Scientist: The target is cytochrome c oxidase subunit 2 from Alicyclobacillus, or possibly one domain of it: MKWLWLGVAAAAGLAAGCGAASSGGNTAPPADAVKVNVEASNWKWTIDKTTFKVGQPIDFRVRATEGAHGFSIAGTNINQTVAQGQDPVDVVWKPDKPGTYTIQCDVYCGTGHGSMQTQITVTP

The starting design is this antibody Fv: VH: QVQLVQSGAEVKKPGASVKVSCKASGYTFTKYTINWVRQAPGQGLEWMGDIYTFVDYAQYDKKFQGRVTMTRDTSISTAYMELSRLRSDDTAVYYCARFPVRADYPKGLDVWGQGTTVTVSS VL: DIQMTQSPSFLSASVGDRVTITCRASQGISSYLAWYQQKPEKAPKRLIYAASSLASGVPSRFSGSGSGTEFTLTISSLQPEDFATYYCQQYFDVFFTFGQGTKLEIK

Computed backbone of the complex, before any changes:
């Protein structure tokens, strides 16, 4: 894609909100989104809810306690960078297919980078 | 052409601060960190720290913690290193170098700036 | 911190010689090691990354090997332009460290 920025964008327009250096939460979470805290440490993802229903919007609140990381859901275009000392970022996702999804790090973050992943489940 | 171009030489007195710039061109600035490495006369390479470009996050070697600040301005693809409370043993050539963080496998420091000589003398 | 120790610190050799420089890490670093060449008053130039991968534009007489804690840079037939100082560097940890350097001089 492209839009966005590296993507990232601004007001008025569609894409501007995904600015290069800033957090990525580009839309206000839907009122019915399930709120989920996500924490990156060196080198794991800690997530307080890991099972969801297809079609249910999810508001991941992502933060890092250690280092810098990239919150990514494999097979989707969800990607959000976070670093320690910054406020949590809302990342909204509405899964349209059931399955097991891998949350992984897509920013090199040191020795545990290759094993820094966990799974979530979306049920029908 | 990929390059990192640094600011010019500096002469400073003990106790002062120095701020060196490193301007990137020819590549996507936000796909790499910028690392700072110094070399005192006749000595080896010494890593000082790095700054991430896509988030405002820096890491410093403990030798420099409390005296060094690394920042960046993504609108002009430029990184900065500021070293405070200078001493005569901070006399060195200061290099910036990039490190890929959004690649499947990291490939070391592939592009280096030309170096900035900082001389600290009474 | 991960200490990187190079040997030898100085090496004197003739054009055409086969030269070997070693680098030892104080703990396992897998293959996250690079070799750099530095000529006087110039910035370092990357020769090898990932312990054994040759960087683009580097002559094939340069090669790297090793993993874990022991690493080797080899120049198979020394050329006049190869007289320089060589550094190894680990990037296994997010805090990088360099070896102390090996100065290669013409005999």
């Amino acid at each position: 894609m492209k839009w966005l920025w590296l993507g990232v964008a601004a007001a008025a327009g569609l894409a501007a909100g995904c600015g290069a250096a800033s957090s990525g939460g580009n839309t206000a979470p839907p009122a019915d989104a399930v709120k989920v805290n996500v924490e990156a440490s060196n080198w794991k993802w800690t997530i307080d809810k890991t099972t969801f229903k297809v079609g249910q919007p999810i508001d991941f609140r992502v933060r890092a306690t250690e280092g810098a990381h990239g919150f990514s859901i494999a097979g989707t275009n969800i990607n959000q960078t976070v670093a320690q000392g910054q406020d949590p970022v809302d990342v909204v996702w509405k899964p349209d297919k059931p399955g097991t999804y891998t949350i992984q790090c897509d920013v090199y973050c040191g020795t545990g980078h290759g094993s820094m992943q966990t799974q979530i489940t979306v049920t029908p | 052409q990929v390059q990192l171009v640094q600011s010019g030489a500096e002469v400073k007195k003990p106790g002062a601060s120095v701020k060196v710039s490193c301007k990137a061109s020819g590549y996507t600035f936000t796909k790499y960190t910028i690392n700072w490495v110094r070399q005192a006369p006749g000595q080896g390479l010494e890593w000082m720290g790095d700054i991430y470009t896509f988030v405002d996050y820096a890491q410093y070697d403990k030798k420099f913690q409390g005296r060094v600040t690394m920042t960046r301005d993504t609108s002009i693809s430029t990184a900065y290193m500021e070293l405070s409370r200078l001493r005569s043993d901070d006399t060195a050539v200061y290099y910036c170098a990039r490190f890929p963080v959004r690649a499947d496998y990291p490939k070391g420091l592939d592009v280096w700036g030309q170096g900035t000589t900082v001389t600290v003398s009474s | 911190d991960i200490q990187m120790t190079q040997s030898p610190s100085f090496l004197s050799a003739s054009v055409g010689d086969r030269v070997t420089i070693t680098c030892r890490a104080s703990q396992g670093i897998s293959s996250y090691l690079a070799w750099y060449q530095q000529k006087p008053e110039k910035a370092p130039k990357r020769l090898i990354y990932a312990a054994s991968s040759l960087a683009s534009g580097v002559p094939s007489r340069f090669s790297g090997s090793g993993s874990g804690t022991e690493f080797t840079l080899t120049i198979s037939s020394l050329q006049p332009e190869d007289f320089a100082t060589y550094y190894c560097q680990q990037y296994f940890d997010v805090f990088f460290t360099f070896g102390q350097g090996t100065k290669l001089e013409i005999k």

Where do they meet?

Colleague: With each chain numbered sequentially, VH CDR-H2 lies against target strand residues A68, T81 and A83 and neighbouring loop residues G67 and Q84. VH CDR-H3 and VL CDR-L1 and CDR-L3 gather around Y108 on a target loop. All the structures and binding outcomes here are computed, not measured.

Scientist: The first design combines VH Y105L and VL F96L. What do they do?

Colleague: Neither aromatic residue has a steady contact with the target. The pair is predicted to strengthen binding, making this the best design so far. The leucines make no steady contact either, but the pose shifts: VH V101 gains packing against target V107, while VH F99 and P106 lose theirs against target Y108. The benefit is probably indirect and cannot be assigned to either edit.

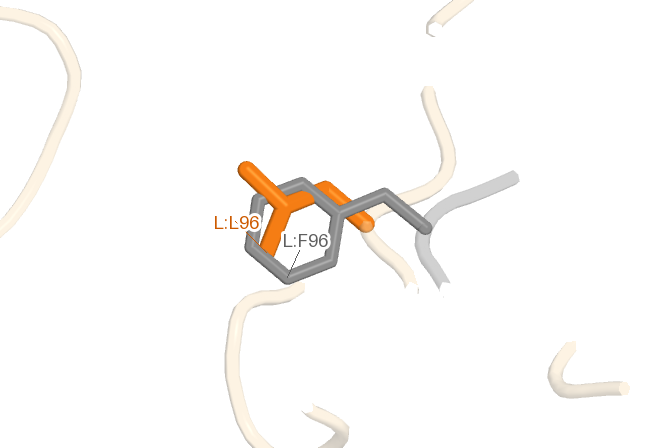
VL F96L, with no target residue close enough to draw; close-ups show old side chains in gray, new ones in orange and target residues in blue. In every panel, a dashed line is a polar contact in that particular model; some don't hold up in repeat predictions, and the text doesn't count them.

Scientist: What about adding VH F99M?

Colleague: VH F99 now has no stable target contact. Computed binding goes up, and the edit is carried forward. Methionine also lacks a steady contact, so direct interactions don't explain the gain. The pose moves again; perhaps a flexible side chain at the base of CDR-H3 lets the loop settle differently.

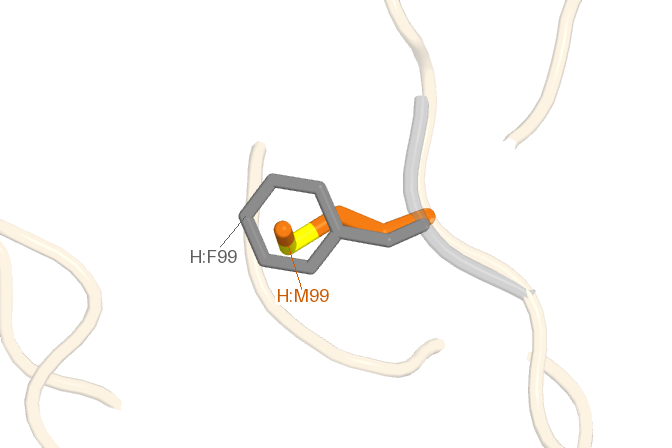
VH F99M, with the old binder laid onto the new pose and no target residue near enough to draw.

Scientist: And VH F54N on top of those?

Colleague: VH F54 rests against target T81. With asparagine the modelled interaction gets stronger, so this becomes the best design so far. VH N54 still packs there and adds a hydrogen bond to T81. The pose shifts, and VH V55 gains a backbone hydrogen bond to target Q86. Threonine carries a hydroxyl, so a polar partner probably suits it better than a phenyl ring.

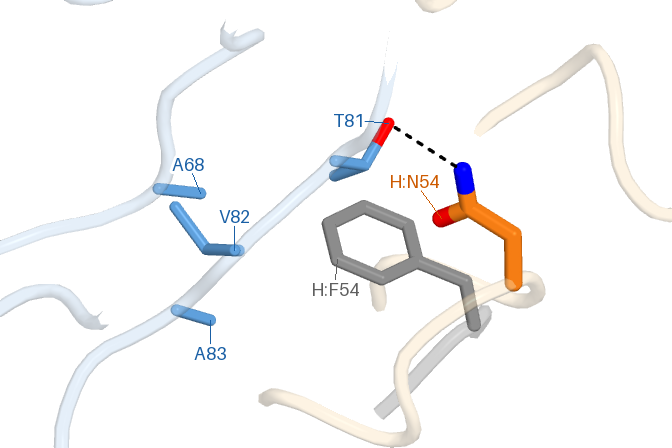
VH F54N with target A68, T81, V82 and A83.

Scientist: How does VH V55Q with VL F92Y fare?

Colleague: VH V55 sits against target T81 and A83, alongside its bond to Q86. VL F92 touches target T111 and has a backbone hydrogen bond to Y108. This design is predicted to bind much more weakly and is set aside. Both new residues keep those contacts, and the glutamine adds packing against target Q86. However, packing is lost between VH N54 and target T81, and between VH A103 and target D106. Extra bulk may displace these residues, though either edit could be responsible.

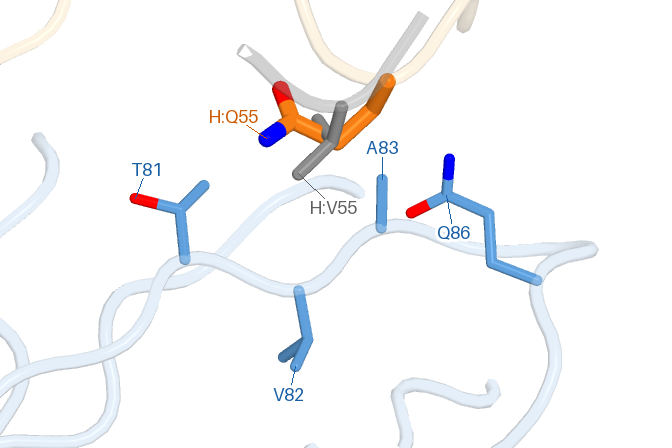
VH V55Q with target T81, V82, A83 and Q86.

Scientist: What happens with VH Y57R?

Colleague: VH Y57 lies across target G67, A68, A83 and Q84, and hydrogen-bonds to Q84. Arginine is expected to reduce affinity sharply, so tyrosine stays. No reliable pose emerges, leaving the new contacts unknown. A flexible, charged chain may be a poor substitute for a ring over such small residues as glycine and alanine.

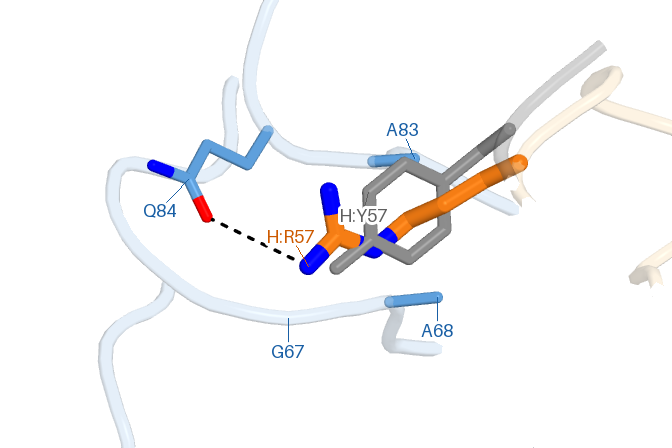
VH Y57R with target G67, A68, A83 and Q84.

Scientist: And VL V94E?

Colleague: VL V94 nestles against target C109. Computed binding goes down a long way, and the edit is dropped. Glutamate contacts target G110 instead, and VH Y57 loses its hydrogen bond to target Q84. A charged group probably suits the spot beside the cysteine less well than a compact, nonpolar one.

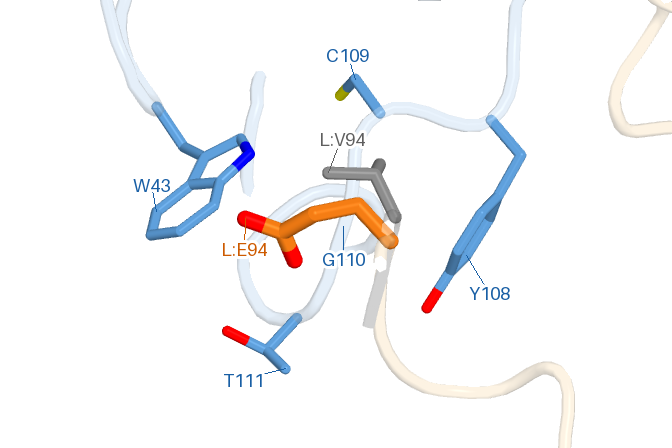
VL V94E with target W43, Y108, C109, G110 and T111.

Scientist: What does VH Y57L do?

Colleague: It replaces the ring that covers target G67, A68, A83 and Q84. The edit is predicted to weaken binding and is not kept. Leucine reaches the same residues but cannot make the side-chain hydrogen bond to Q84. Nonpolar coverage seems to do only part of the job, with the hydroxyl, the flat ring or both supplying the rest.

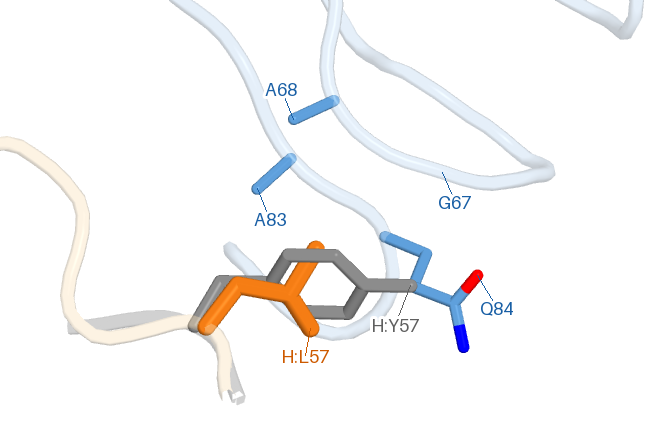
VH Y57L with target G67, A68, A83 and Q84.

Scientist: How about VL V94S?

Colleague: This exchanges the valine resting on target C109 for a small polar residue. The modelled interaction gets weaker, so valine remains. Serine only grazes target G110, and although VL D93 gains contact with target T111, that apparently fails to make up for the packing lost at C109.

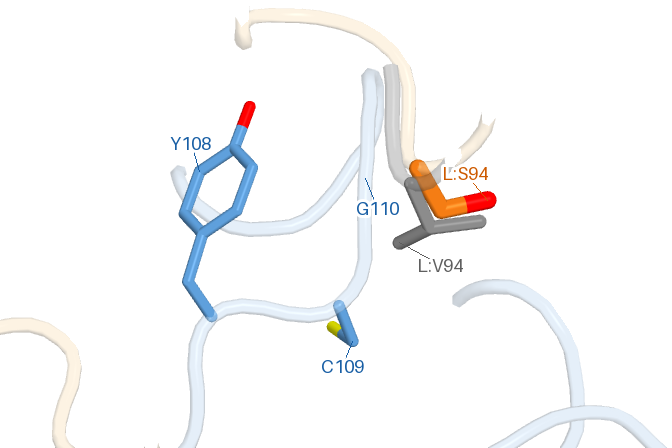
VL V94S with target Y108, C109 and G110.

Scientist: What comes of VH N54E together with VH R102K?

Colleague: VH N54 packs against target T81 and hydrogen-bonds to it, while VH R102 just brushes target D106. Predicted binding is about the same, and the best design so far stands. Glutamate keeps the hydrogen bond without the packing, lysine lightly touches target D106 and Y108, and VH A103 loses contact with target V107. The bond to T81 may matter more than which polar residue supplies it, although the edits could also offset each other.

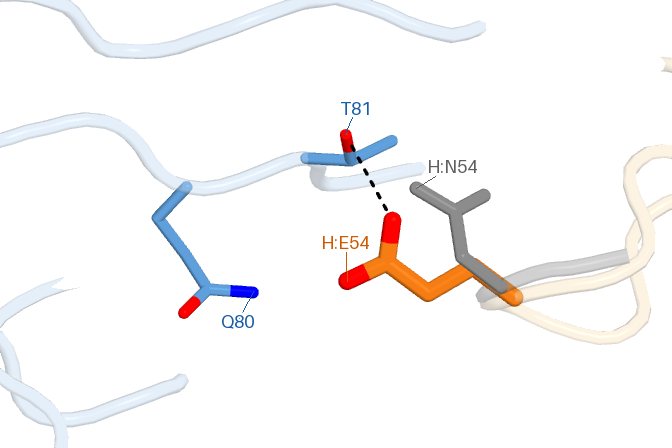
VH N54E with target Q80 and T81.

Scientist: And VH A103K with VH K107M?

Colleague: VH A103 tucks against target D106, V107, Y108 and H113, with a backbone-to-backbone hydrogen bond to D106. VH K107 only skims target Y108. Together the edits are expected to reduce affinity greatly, and neither is adopted. VH K103 keeps the backbone bond but packs only against target H113, and VH M107 has no steady contact. Elsewhere, VH Y52 gains packing against target V107 and a hydrogen bond to the Y108 backbone, and VL D93 meets target T111. Lysine may be too long for the alanine's niche, but its effect isn't separated from the methionine's.

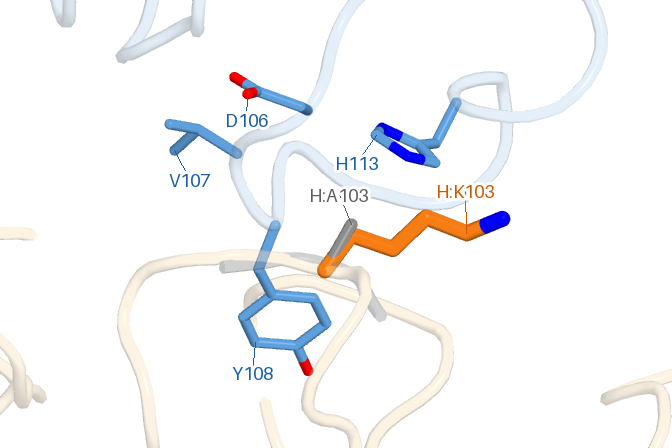
VH A103K with target D106, V107, Y108 and H113.

Scientist: What about VH Y57Q?

Colleague: The tyrosine spans target G67, A68, A83 and Q84 and bonds to that glutamine. The design is predicted to bind far more weakly, so VH Y57 is retained. The pose is too uncertain to read contacts from. An amide can form hydrogen bonds, so that ability alone seems insufficient here.

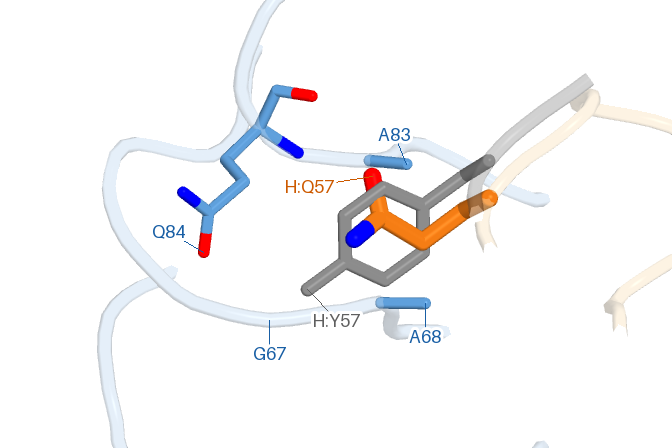
VH Y57Q with target G67, A68, A83 and Q84.

Scientist: Suppose VH N54F is paired with VL V94I?

Colleague: VH N54 has its packing and hydrogen bond at target T81, and VL V94 touches target C109. Computed binding goes down steeply, and both edits are discarded. Each new residue packs against the same partner, but the bond to T81 disappears. VH V55 also loses its packing against target T81 and its backbone bond to Q86. This fits the earlier preference for asparagine over phenylalanine, though isoleucine may contribute too.

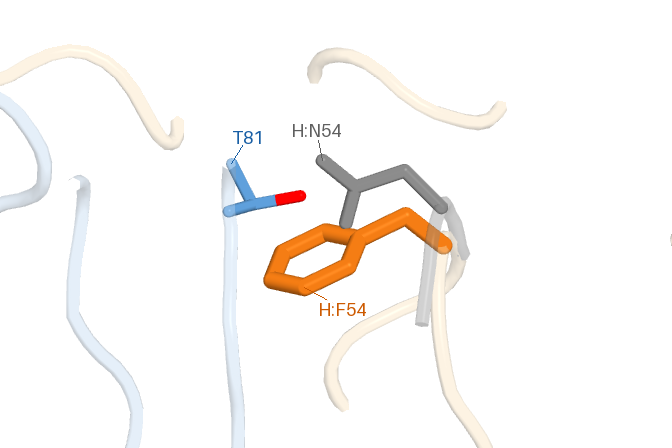
VH N54F with target T81.

Scientist: What does VL Y32F change?

Colleague: VL Y32 leans on target Y108. Expected affinity is essentially unchanged, and the best design so far keeps tyrosine. Phenylalanine makes the same contact, suggesting that the ring does the work and the hydroxyl is dispensable.

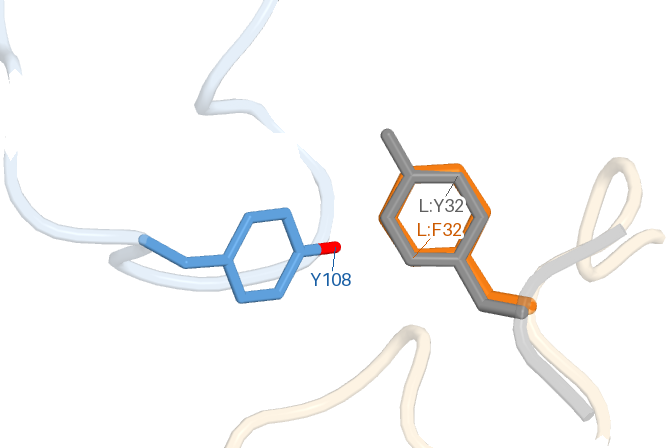
VL Y32F with target Y108.

Scientist: And VH I34T?

Colleague: VH I34, in CDR-H1, has no consistent contact with the target. The modelled interaction stays about level, and the edit isn't carried forward. Threonine makes no steady contact either. VL D93 picks up packing against target T111, with no evident benefit.

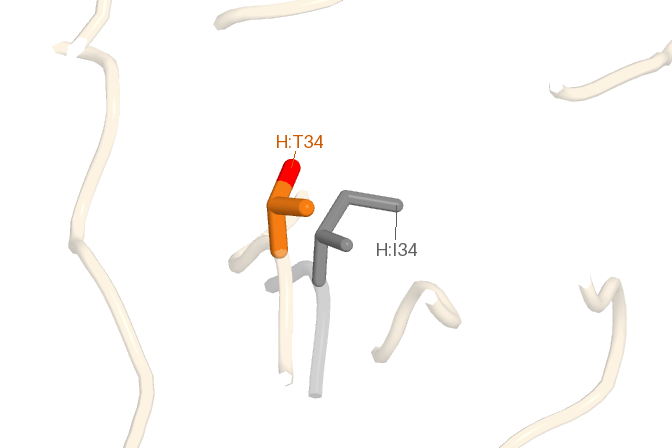
VH I34T, with no target residue close enough to draw.

Scientist: How do VH Y52W and VH V55Y do together?

Colleague: VH Y52 touches target A68, while VH V55 contacts target T81 and A83 and has the backbone bond to Q86. The pair is predicted to weaken binding severely and is left out. Tryptophan reaches target A68 and V107. The new tyrosine spreads over target T81, V82, A83 and Q86, hydrogen-bonding to the V82 backbone instead of to Q86. Meanwhile VH N54 loses its packing against target T81, and VH Y57 its bond to target Q84. One or both larger rings may gain contacts at their neighbours' expense.

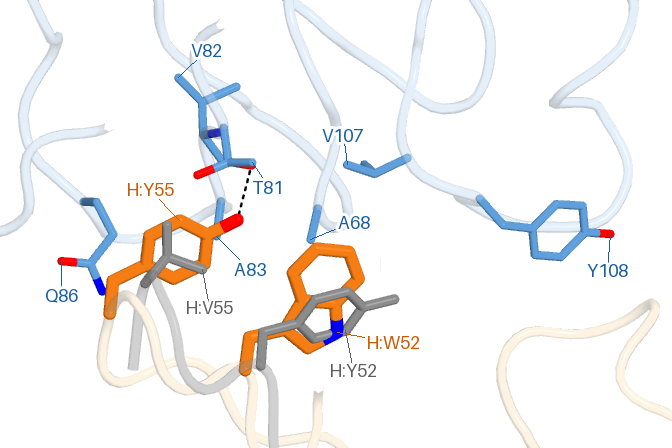
VH V55Y and VH Y52W with target A68, T81, V82, A83, Q86, V107 and Y108.

Scientist: And VH Y57S?

Colleague: The old ring again covers target G67, A68, A83 and Q84, with its bond to Q84. The modelled interaction gets much weaker, so tyrosine stays. Serine scarcely reaches A83 and Q84 and is probably too short to cover this patch.

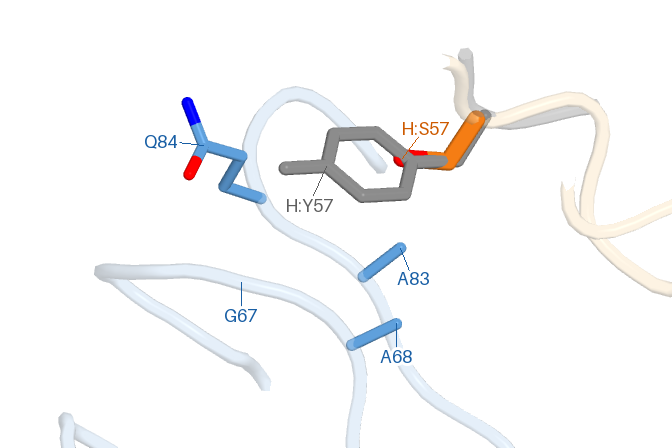
VH Y57S with target G67, A68, A83 and Q84.

Scientist: Which design is best overall?

Colleague: The one carrying VH F54N, F99M and Y105L with VL F96L. It is predicted to bind far more tightly than the start, and its interface is modelled with confidence: VH: QVQLVQSGAEVKKPGASVKVSCKASGYTFTKYTINWVRQAPGQGLEWMGDIYTNVDYAQYDKKFQGRVTMTRDTSISTAYMELSRLRSDDTAVYYCARMPVRADLPKGLDVWGQGTTVTVSS VL: DIQMTQSPSFLSASVGDRVTITCRASQGISSYLAWYQQKPEKAPKRLIYAASSLASGVPSRFSGSGSGTEFTLTISSLQPEDFATYYCQQYFDVFLTFGQGTKLEIK

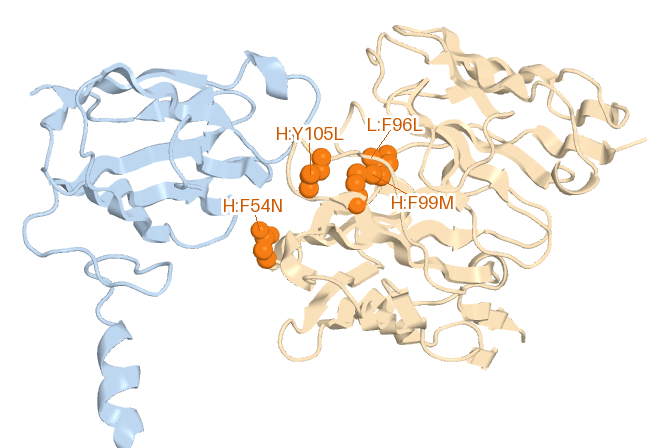
The whole final complex, with the target pale blue, the binder pale orange and side chains that differ from the start as orange spheres.

Scientist: So what does this target want from a binder?

Colleague: Along the target's strands, the predictions favor tyrosine at VH 57, covering target G67, A68 and A83 and bonding to Q84. They also favor a polar hydrogen-bonding partner for target T81 at VH 54. Nearby, VH Y52 rests on target A68, and VH V55 and D56 make backbone bonds to target Q86.

At the target's Y108 loop, they favor compact, nonpolar VL V94 against target C109, and accept either tyrosine or phenylalanine at VL 32. The best design also has small VH A103 bonded to the target D106 backbone, VH V101 on target V107, and VL F92 at target Y108 and T111, though no single edit isolates their roles. Away from direct contact, the predictions prefer nonaromatic hydrophobic residues: methionine at VH 99 and, as a pair, leucines at VH 105 and VL 96.

They argue against replacing VH Y57, putting polar or charged residues at VL 94 and, less certainly because the edits come in pairs, enlarging VH 52, 55 or 103. Added contacts that come at the cost of existing ones often go with weaker predicted binding.